Mutating a minibinder against a cellobiose-specific IIA protein

The target is the cellobiose-specific IIA component of the PTS system from Enterococcus.

Target sequence: MENKLVEEDWIIGLILQGGSARSLAMQAIDQASIGQYQQSEALMSQAHEALSIAHDYHSLLTHETIEEAVLPTPLLLMHGQDHLMSAITTIDMADRMILLYRRLDKGGI

Starting minibinder sequence: MSAFASRLERLADAGGPDAADERREYIEELIEIVDEARDSIRFDRGLKEEVAPGNTEAIATLERLDRLLQELRRVLEERL

Predicted structure:
Amino acid sequence: MENKLVEEDWIIGLILQGGSARSLAMQAIDQASIGQYQQSEALMSQAHEALSIAHDYHSLLTHETIEEAVLPTPLLLMHGQDHLMSAITTIDMADRMILLYRRLDKGGI
Amino acid sequence: MSAFASRLERLADAGGPDAADERREYIEELIEIVDEARDSIRFDRGLKEEVAPGNTEAIATLERLDRLLQELRRVLEERL
């Protein structure tokens, strides 16, 4: 019972931090699209922080089965992992897009 | 970041005998990079719609990324 509640809190944290990382990365793209690169970099830094927290929750979920023999429900874990993977993909693409915006601003020569 | 960033830097630093031809080749390579990114996004979107359709926020994010890349491609084409 108690281990299941802790695992559910970890999955919720994974989903929330993964969602936050994805949202911050999209905001960073928006700032880069209007030339606000310092703000874009600050938002990307926040996105990476949220991703790191999400990864920590995921690590707790993947290691706990050794000690407690209690697994989160497969559907909830799959949702959490999907949010984590979506955040990783979005951050990677945001880095690419921000670099492209910077090059367009300078490559007009 | 990556191979993408390094490619852009090498292209920007390249010298050549005709600046207009070099500029056109540079823009064409950026368009290829955009097209590759769009292909990756469309594949990821299709897969996610198949295996995790309930994550509508992630699907919407991929759709928005594709629209942003489409606009960037249009801007690059206008500069050819």

Every structure here is predicted, and every outcome comes from scoring those structures rather than from measurement.

What does E9M+T61S+R79I do to the starting binder? Predicted affinity falls sharply, and no reliable binding pose emerges. In helix 3, T61 hydrogen-bonds to the target's R22 and rests against its R22, M26 and T90. Serine keeps the hydroxyl but lacks the methyl group, which may loosen that fit. The binder's E9 and R79 have little or no contact to lose, though their mutations could also contribute.

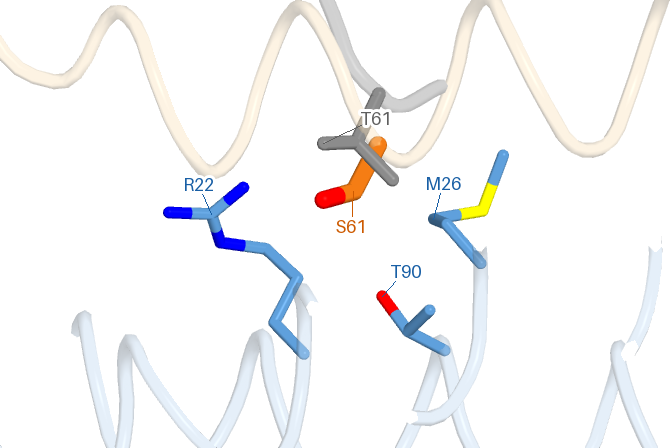
T61S on the earlier design's pose, with the old side chain gray, the new one orange and target residues R22, M26 and T90 blue. Here and below, any dashes link polar atoms that lie close in one sampled model; the text goes by what most predictions agree on, which may be fewer bonds.

How does the starting design respond to F4Y+A12L+K48F? The variant is far inferior by the score and cannot be placed with confidence. F4Y adds a hydroxyl to a helix 1 ring lying against the target's R96 and L100, while A12L adds bulk near target R103. In helix 2, K48F removes the amine that bonds with target D82 and S86. This trial cannot separate the three effects.

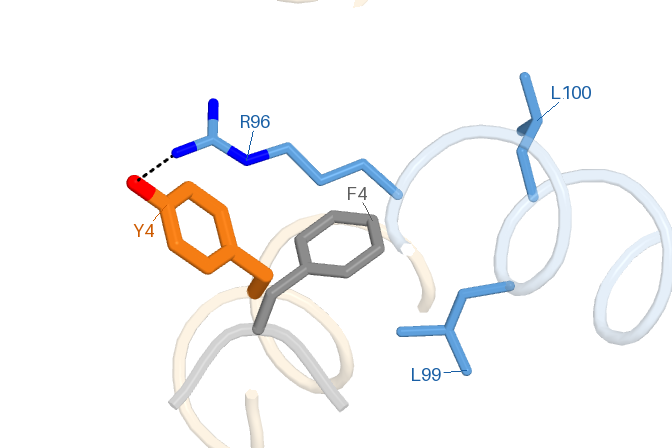
F4Y beside target residues R96, L99 and L100.

What about D44E+E57G, in helices 2 and 3? Predicted affinity rises. Glutamate at 44 only grazes the target's T89, as aspartate does, and glycine at 57 gives up a salt bridge to target R22. The contacts do not explain the gain, but they suggest that this bridge is dispensable. Both mutations pass into the working design, the best binder so far and the base for the next trial.

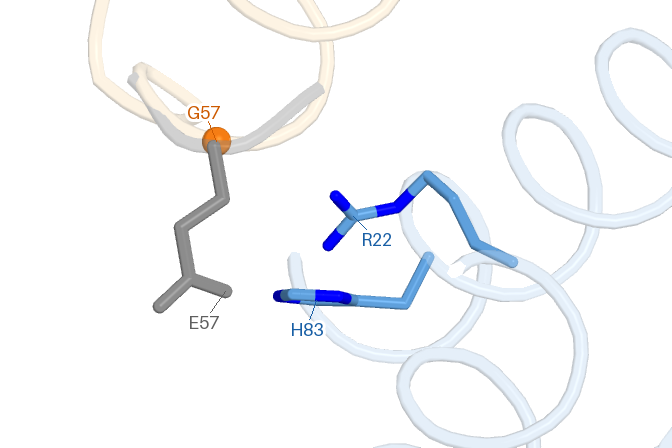
E57G with target residues R22 and H83.

Where does A12L+K48F+L68A take the working design? The result is superior by the score, and all three mutations stay. Alanine at 12 reaches only the target's R103, whereas leucine also meets its L99 and L100 and makes a backbone hydrogen bond to R103. F48 trades lysine's polar bonds for packing against target D82, and A68 largely lets go of target M97. Elsewhere, the binder's M1 gains target M93, and its A5 and E9 engage target R96, the latter through a salt bridge. Binder L8 leaves target L99, and binder N55 loses its hydrogen bond to D82.

Covering the two target leucines is a plausible source of the gain. Since A12L and K48F also appear in the second trial, F4Y becomes the suspect there, although the designs differ in other ways.

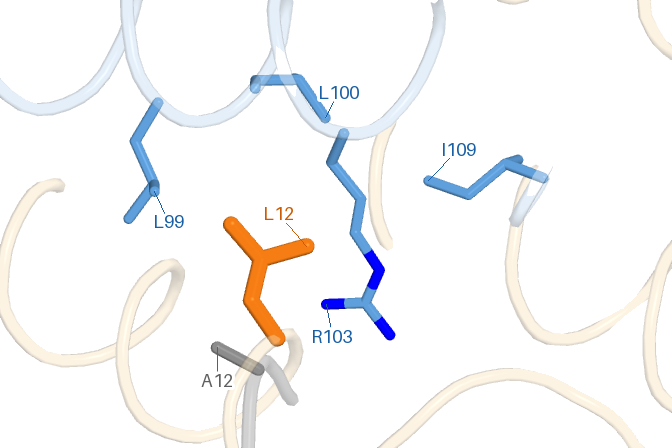
A12L among target residues L99, L100, R103 and I109, with the old binder laid onto the new pose.

What happens with L8N+Y26F+R79M, one mutation in each helix? Predicted affinity falls steeply, and the binder shifts on the target. Polar N8 abandons leucine's packing against target R96 and L100. The ring at 26 moves from target I109 to R103. M79 still touches target L104 but cannot make arginine's hydrogen bonds to the backbone of L104 and I109. The new contacts of binder M1, A5 and E9 vanish too, suggesting that helix 1 has come loose.

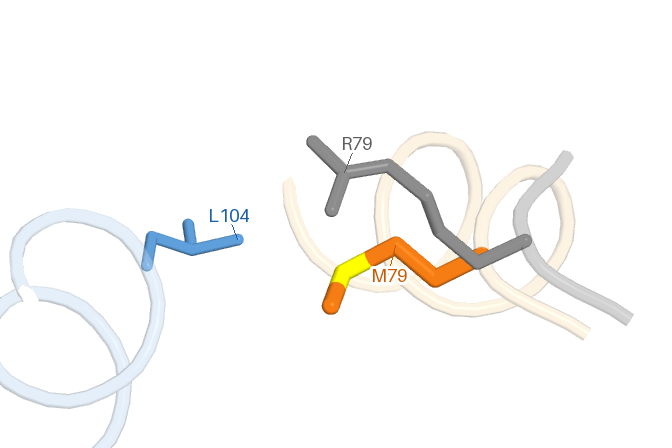
R79M next to target L104, with the old binder superimposed on the new pose.

And L12A+E44D, which restores two starting residues? By the score it is far inferior to the working design, with no dependable pose. The binder's E44 only brushes the target's T89, so the likelier cause is the loss of L12, whose branched side chain covers target L99, L100 and R103.

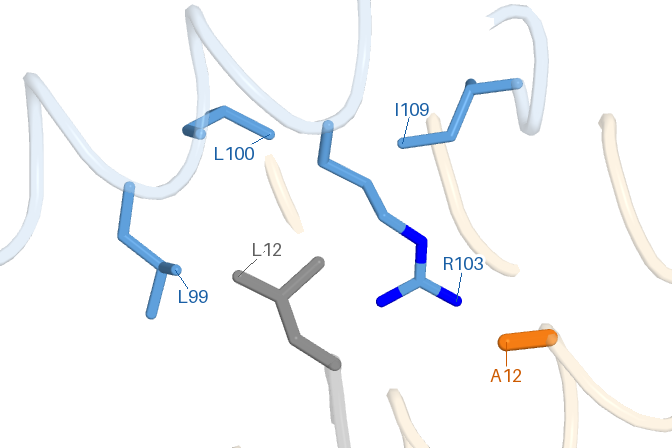
L12A on the earlier design's pose, with target residues L99, L100, R103 and I109.

What comes of adding three glutamates with G15E+I41E+L69E? There is a large fall in predicted affinity, and the binder docks differently. I41 in helix 2 and L69 in helix 3 normally lie against the target's M93 and M97. In the variant, E41 forms a salt bridge with target R22, while E69 and the loop residue E15 find no steady partner. Burying charges against methionines is probably too costly.

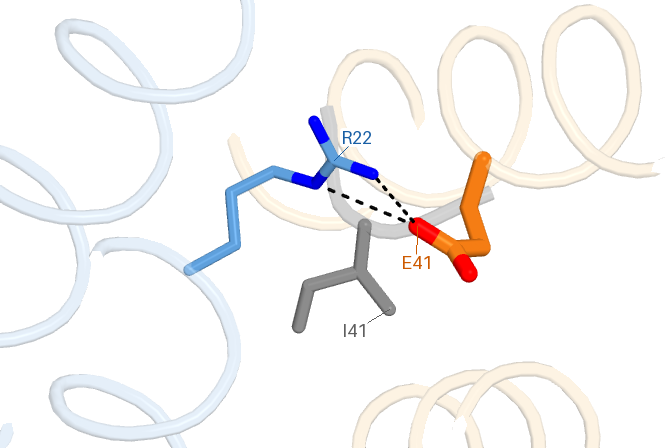
I41E and target R22, with the old binder laid onto the new pose.

How does L76M+R79E fare at the end of helix 3? It is markedly inferior by the score. M76 keeps leucine's contacts with target L100 and L104. E79 leans on target I109 but loses the packing on L104 and both hydrogen bonds to the target backbone. That loss may be decisive, since a carboxylate cannot donate hydrogen bonds to backbone carbonyls. A new hydrogen bond from binder Y26 to target R103 does not compensate.

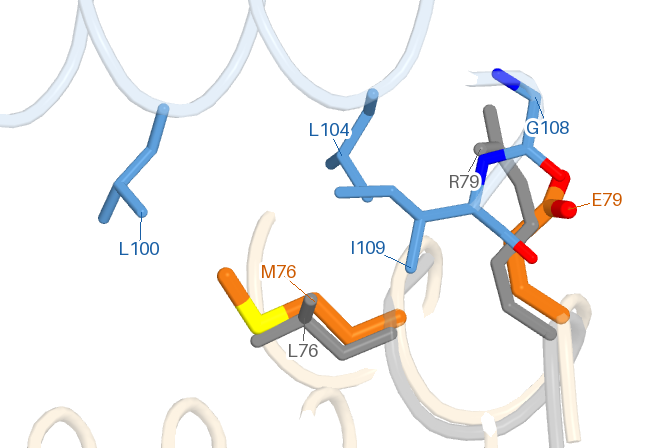
L76M+R79E with target residues L100, L104, G108 and I109.

What is the effect of L8F+E44D? Predicted affinity falls a long way. Phenylalanine meets the same target residues as leucine, R96 and L100, but the binder's M1 loses target M93, and the shorter D44 drops its faint contact with target T89. The rigid ring may seat helix 1 less well, though these modest changes hardly explain so large a fall.

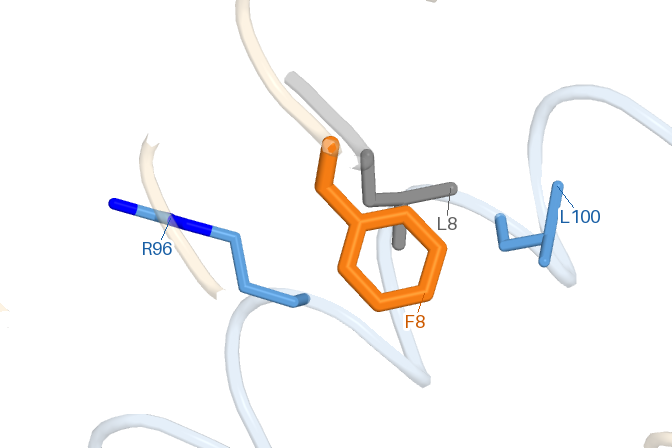
L8F against target residues R96 and L100.

What does A5E+R64F+R79F bring? This variant is far inferior by the score, and its placement is uncertain. Phenylalanine can reproduce neither R64's salt bridge to target D30 nor R79's hydrogen bonds to the target backbone. A5E, meanwhile, puts a charge where alanine nestles against target R96. Losing two polar anchors on helix 3 is a reasonable explanation, but no mutation is isolated.

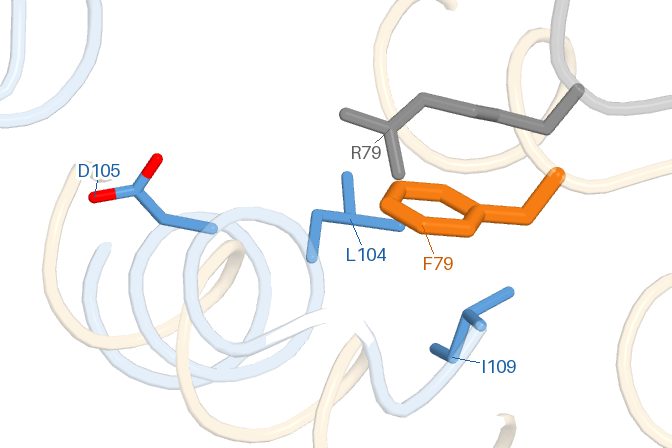
R79F on the earlier design's pose, near target residues L104, D105 and I109.

How does F48Y+T61D compare with the working design? Predicted affinity falls, though less steeply than in the previous trial. Y48 retains the packing against target D82. D61 turns threonine's hydrogen bond to target R22 into a salt bridge but gives up the packing on target R22, M26 and T90. A close fit seems to matter more here than a matched charge.

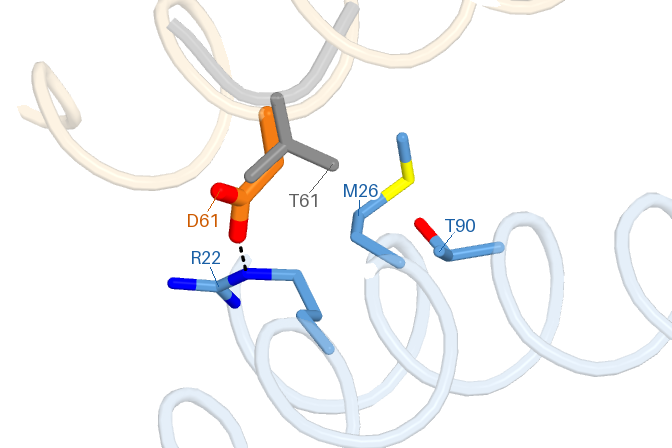
T61D with target residues R22, M26 and T90.

What follows from I27F+G57E+L65Q? The design is greatly inferior by the score, and no convincing complex is predicted. I27F enlarges a helix 2 residue touching target I109, and G57E restores the starting glutamate near target R22. L65Q puts an amide where leucine sits among the target's M26, T90 and M93, a largely nonpolar patch that probably suits it poorly.

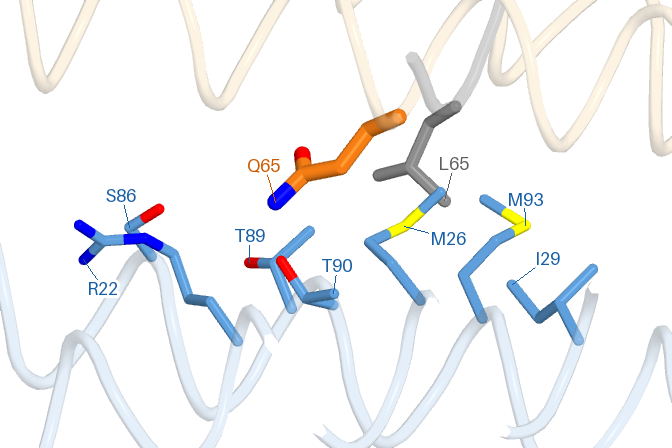
L65Q on the earlier design's pose, with target residues including M26, T90 and M93.

What if the binder takes E9Q+L12M+L69T? Predicted affinity falls heavily, leaving no trustworthy pose. Q9 lacks the charge for the salt bridge to target R96, M12 brings a more flexible chain to the site facing target L99, L100 and R103, and T69 offers less hydrophobic surface to target M97. Any or all could be responsible.

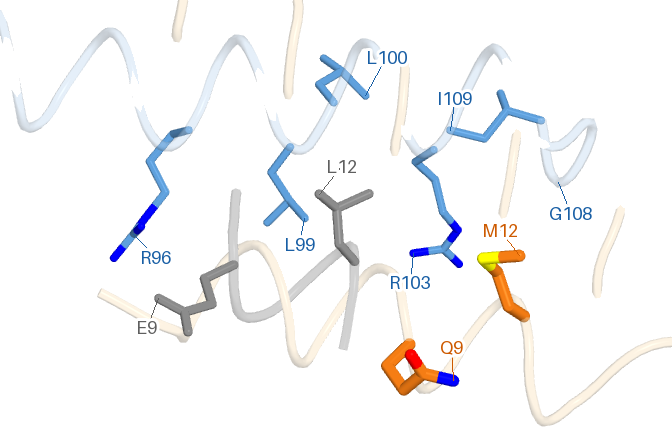
E9Q+L12M on the earlier design's pose, with target residues including R96, L99, L100 and R103.

How does A5L+G16P, in helix 1 and the following loop, turn out? Predicted affinity rises sharply, and both mutations join the working design. L5 keeps alanine's contact with target R96 and offers more hydrocarbon to lay along that long side chain. Glycine at 16 only skims target G108, whereas proline settles against target I109, which binder L30 now reaches as well. Fuller packing and a stiffer loop may both help.

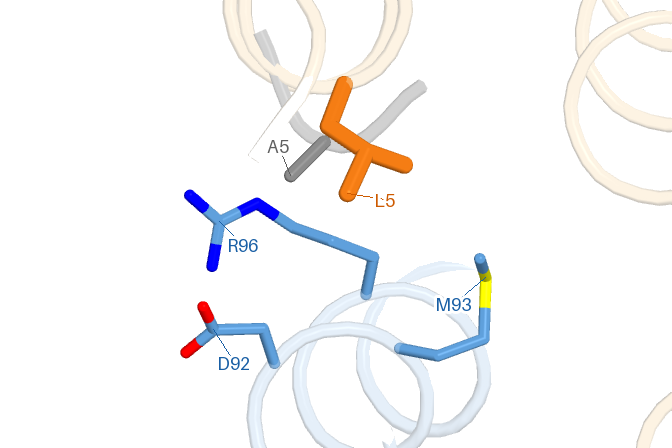
A5L with target residues D92, M93 and R96.

What does L65F+L69I do in the middle of helix 3? It proves far inferior by the score. F65 adds target I29 and M97 to leucine's contacts, while I69 keeps target M97 but loses M93. Farther off, binder L30 leaves target I109, and binder R79 gains packing there but loses its hydrogen bond to the backbone of target L104. The larger ring may nudge the helix out of place despite touching more of the target.

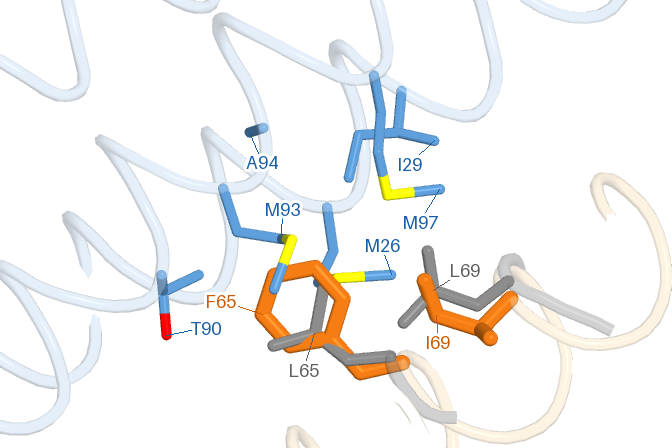
L65F+L69I among target residues M26, I29, T90, M93, A94 and M97.

And what of L12M+F48W? Predicted affinity falls substantially. M12 preserves leucine's contacts with target L99, L100 and R103, while W48 keeps target D82 but loses S86. The binder's A37 also leaves target M93, and its E44 loses a hydrogen bond that the working design now makes to target T89, although binder N55 gains target H79. Tryptophan may be displacing helix 2, but methionine is not cleared, since both trials containing L12M fare badly.

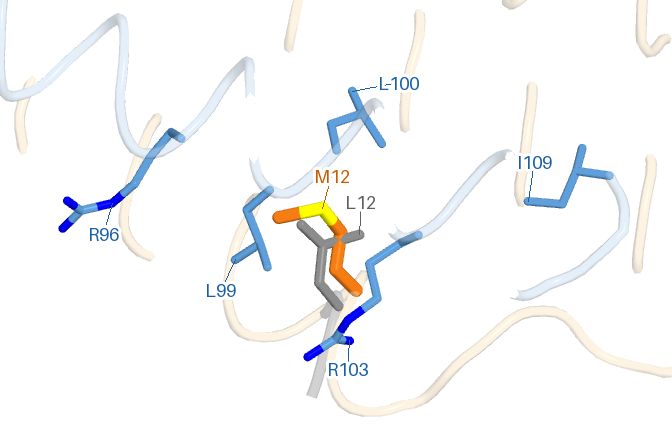
L12M with target residues R96, L99, L100, R103 and I109.

The best design overall carries A5L+A12L+G16P+D44E+K48F+E57G+L68A. It is far superior to the start by the score, and its interface is predicted with confidence.

Final sequence: MSAFLSRLERLLDAGPPDAADERREYIEELIEIVDEARDSIRFERGLFEEVAPGNTGAIATLERLDRALQELRRVLEERL

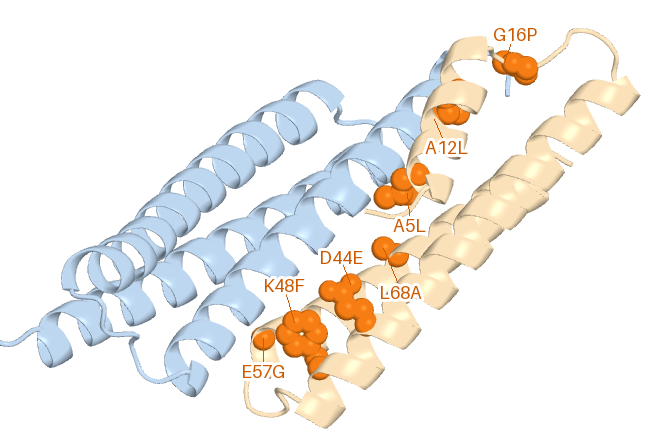
The final complex, with the target pale blue, the binder pale orange and side chains that differ from the start as orange spheres.

The predictions favor a binder that covers the target's nonpolar surface with aliphatic side chains. Binder I41, L65, L69, L72 and L76 cover the stretch running from target M26 and M93 to L104. On helix 1, L5 and L8 lie along target R96, and L12 spans target L99, L100 and R103. Binder P16 rests on target I109, and F48 meets target D82 and S86 at the opposite end.

Around that core, the favored designs keep specific polar partners: a threonine at 61 for target R22, an arginine at 64 for D30, glutamates at 9 and 44 for R96 and T89, and an arginine at 79 for the backbone of L104 and I109.

Because every trial combines mutations, advice on single positions remains an inference. With that limit, the predictions argue against polar residues at binder positions 8, 41, 65 and 69, against shrinking L12 or replacing T61 or R79, and against phenylalanine at 8 or 65 or a larger ring at 48. An added salt bridge or a wider set of contacts does not reliably raise predicted affinity when existing packing and hydrogen bonds are lost in exchange.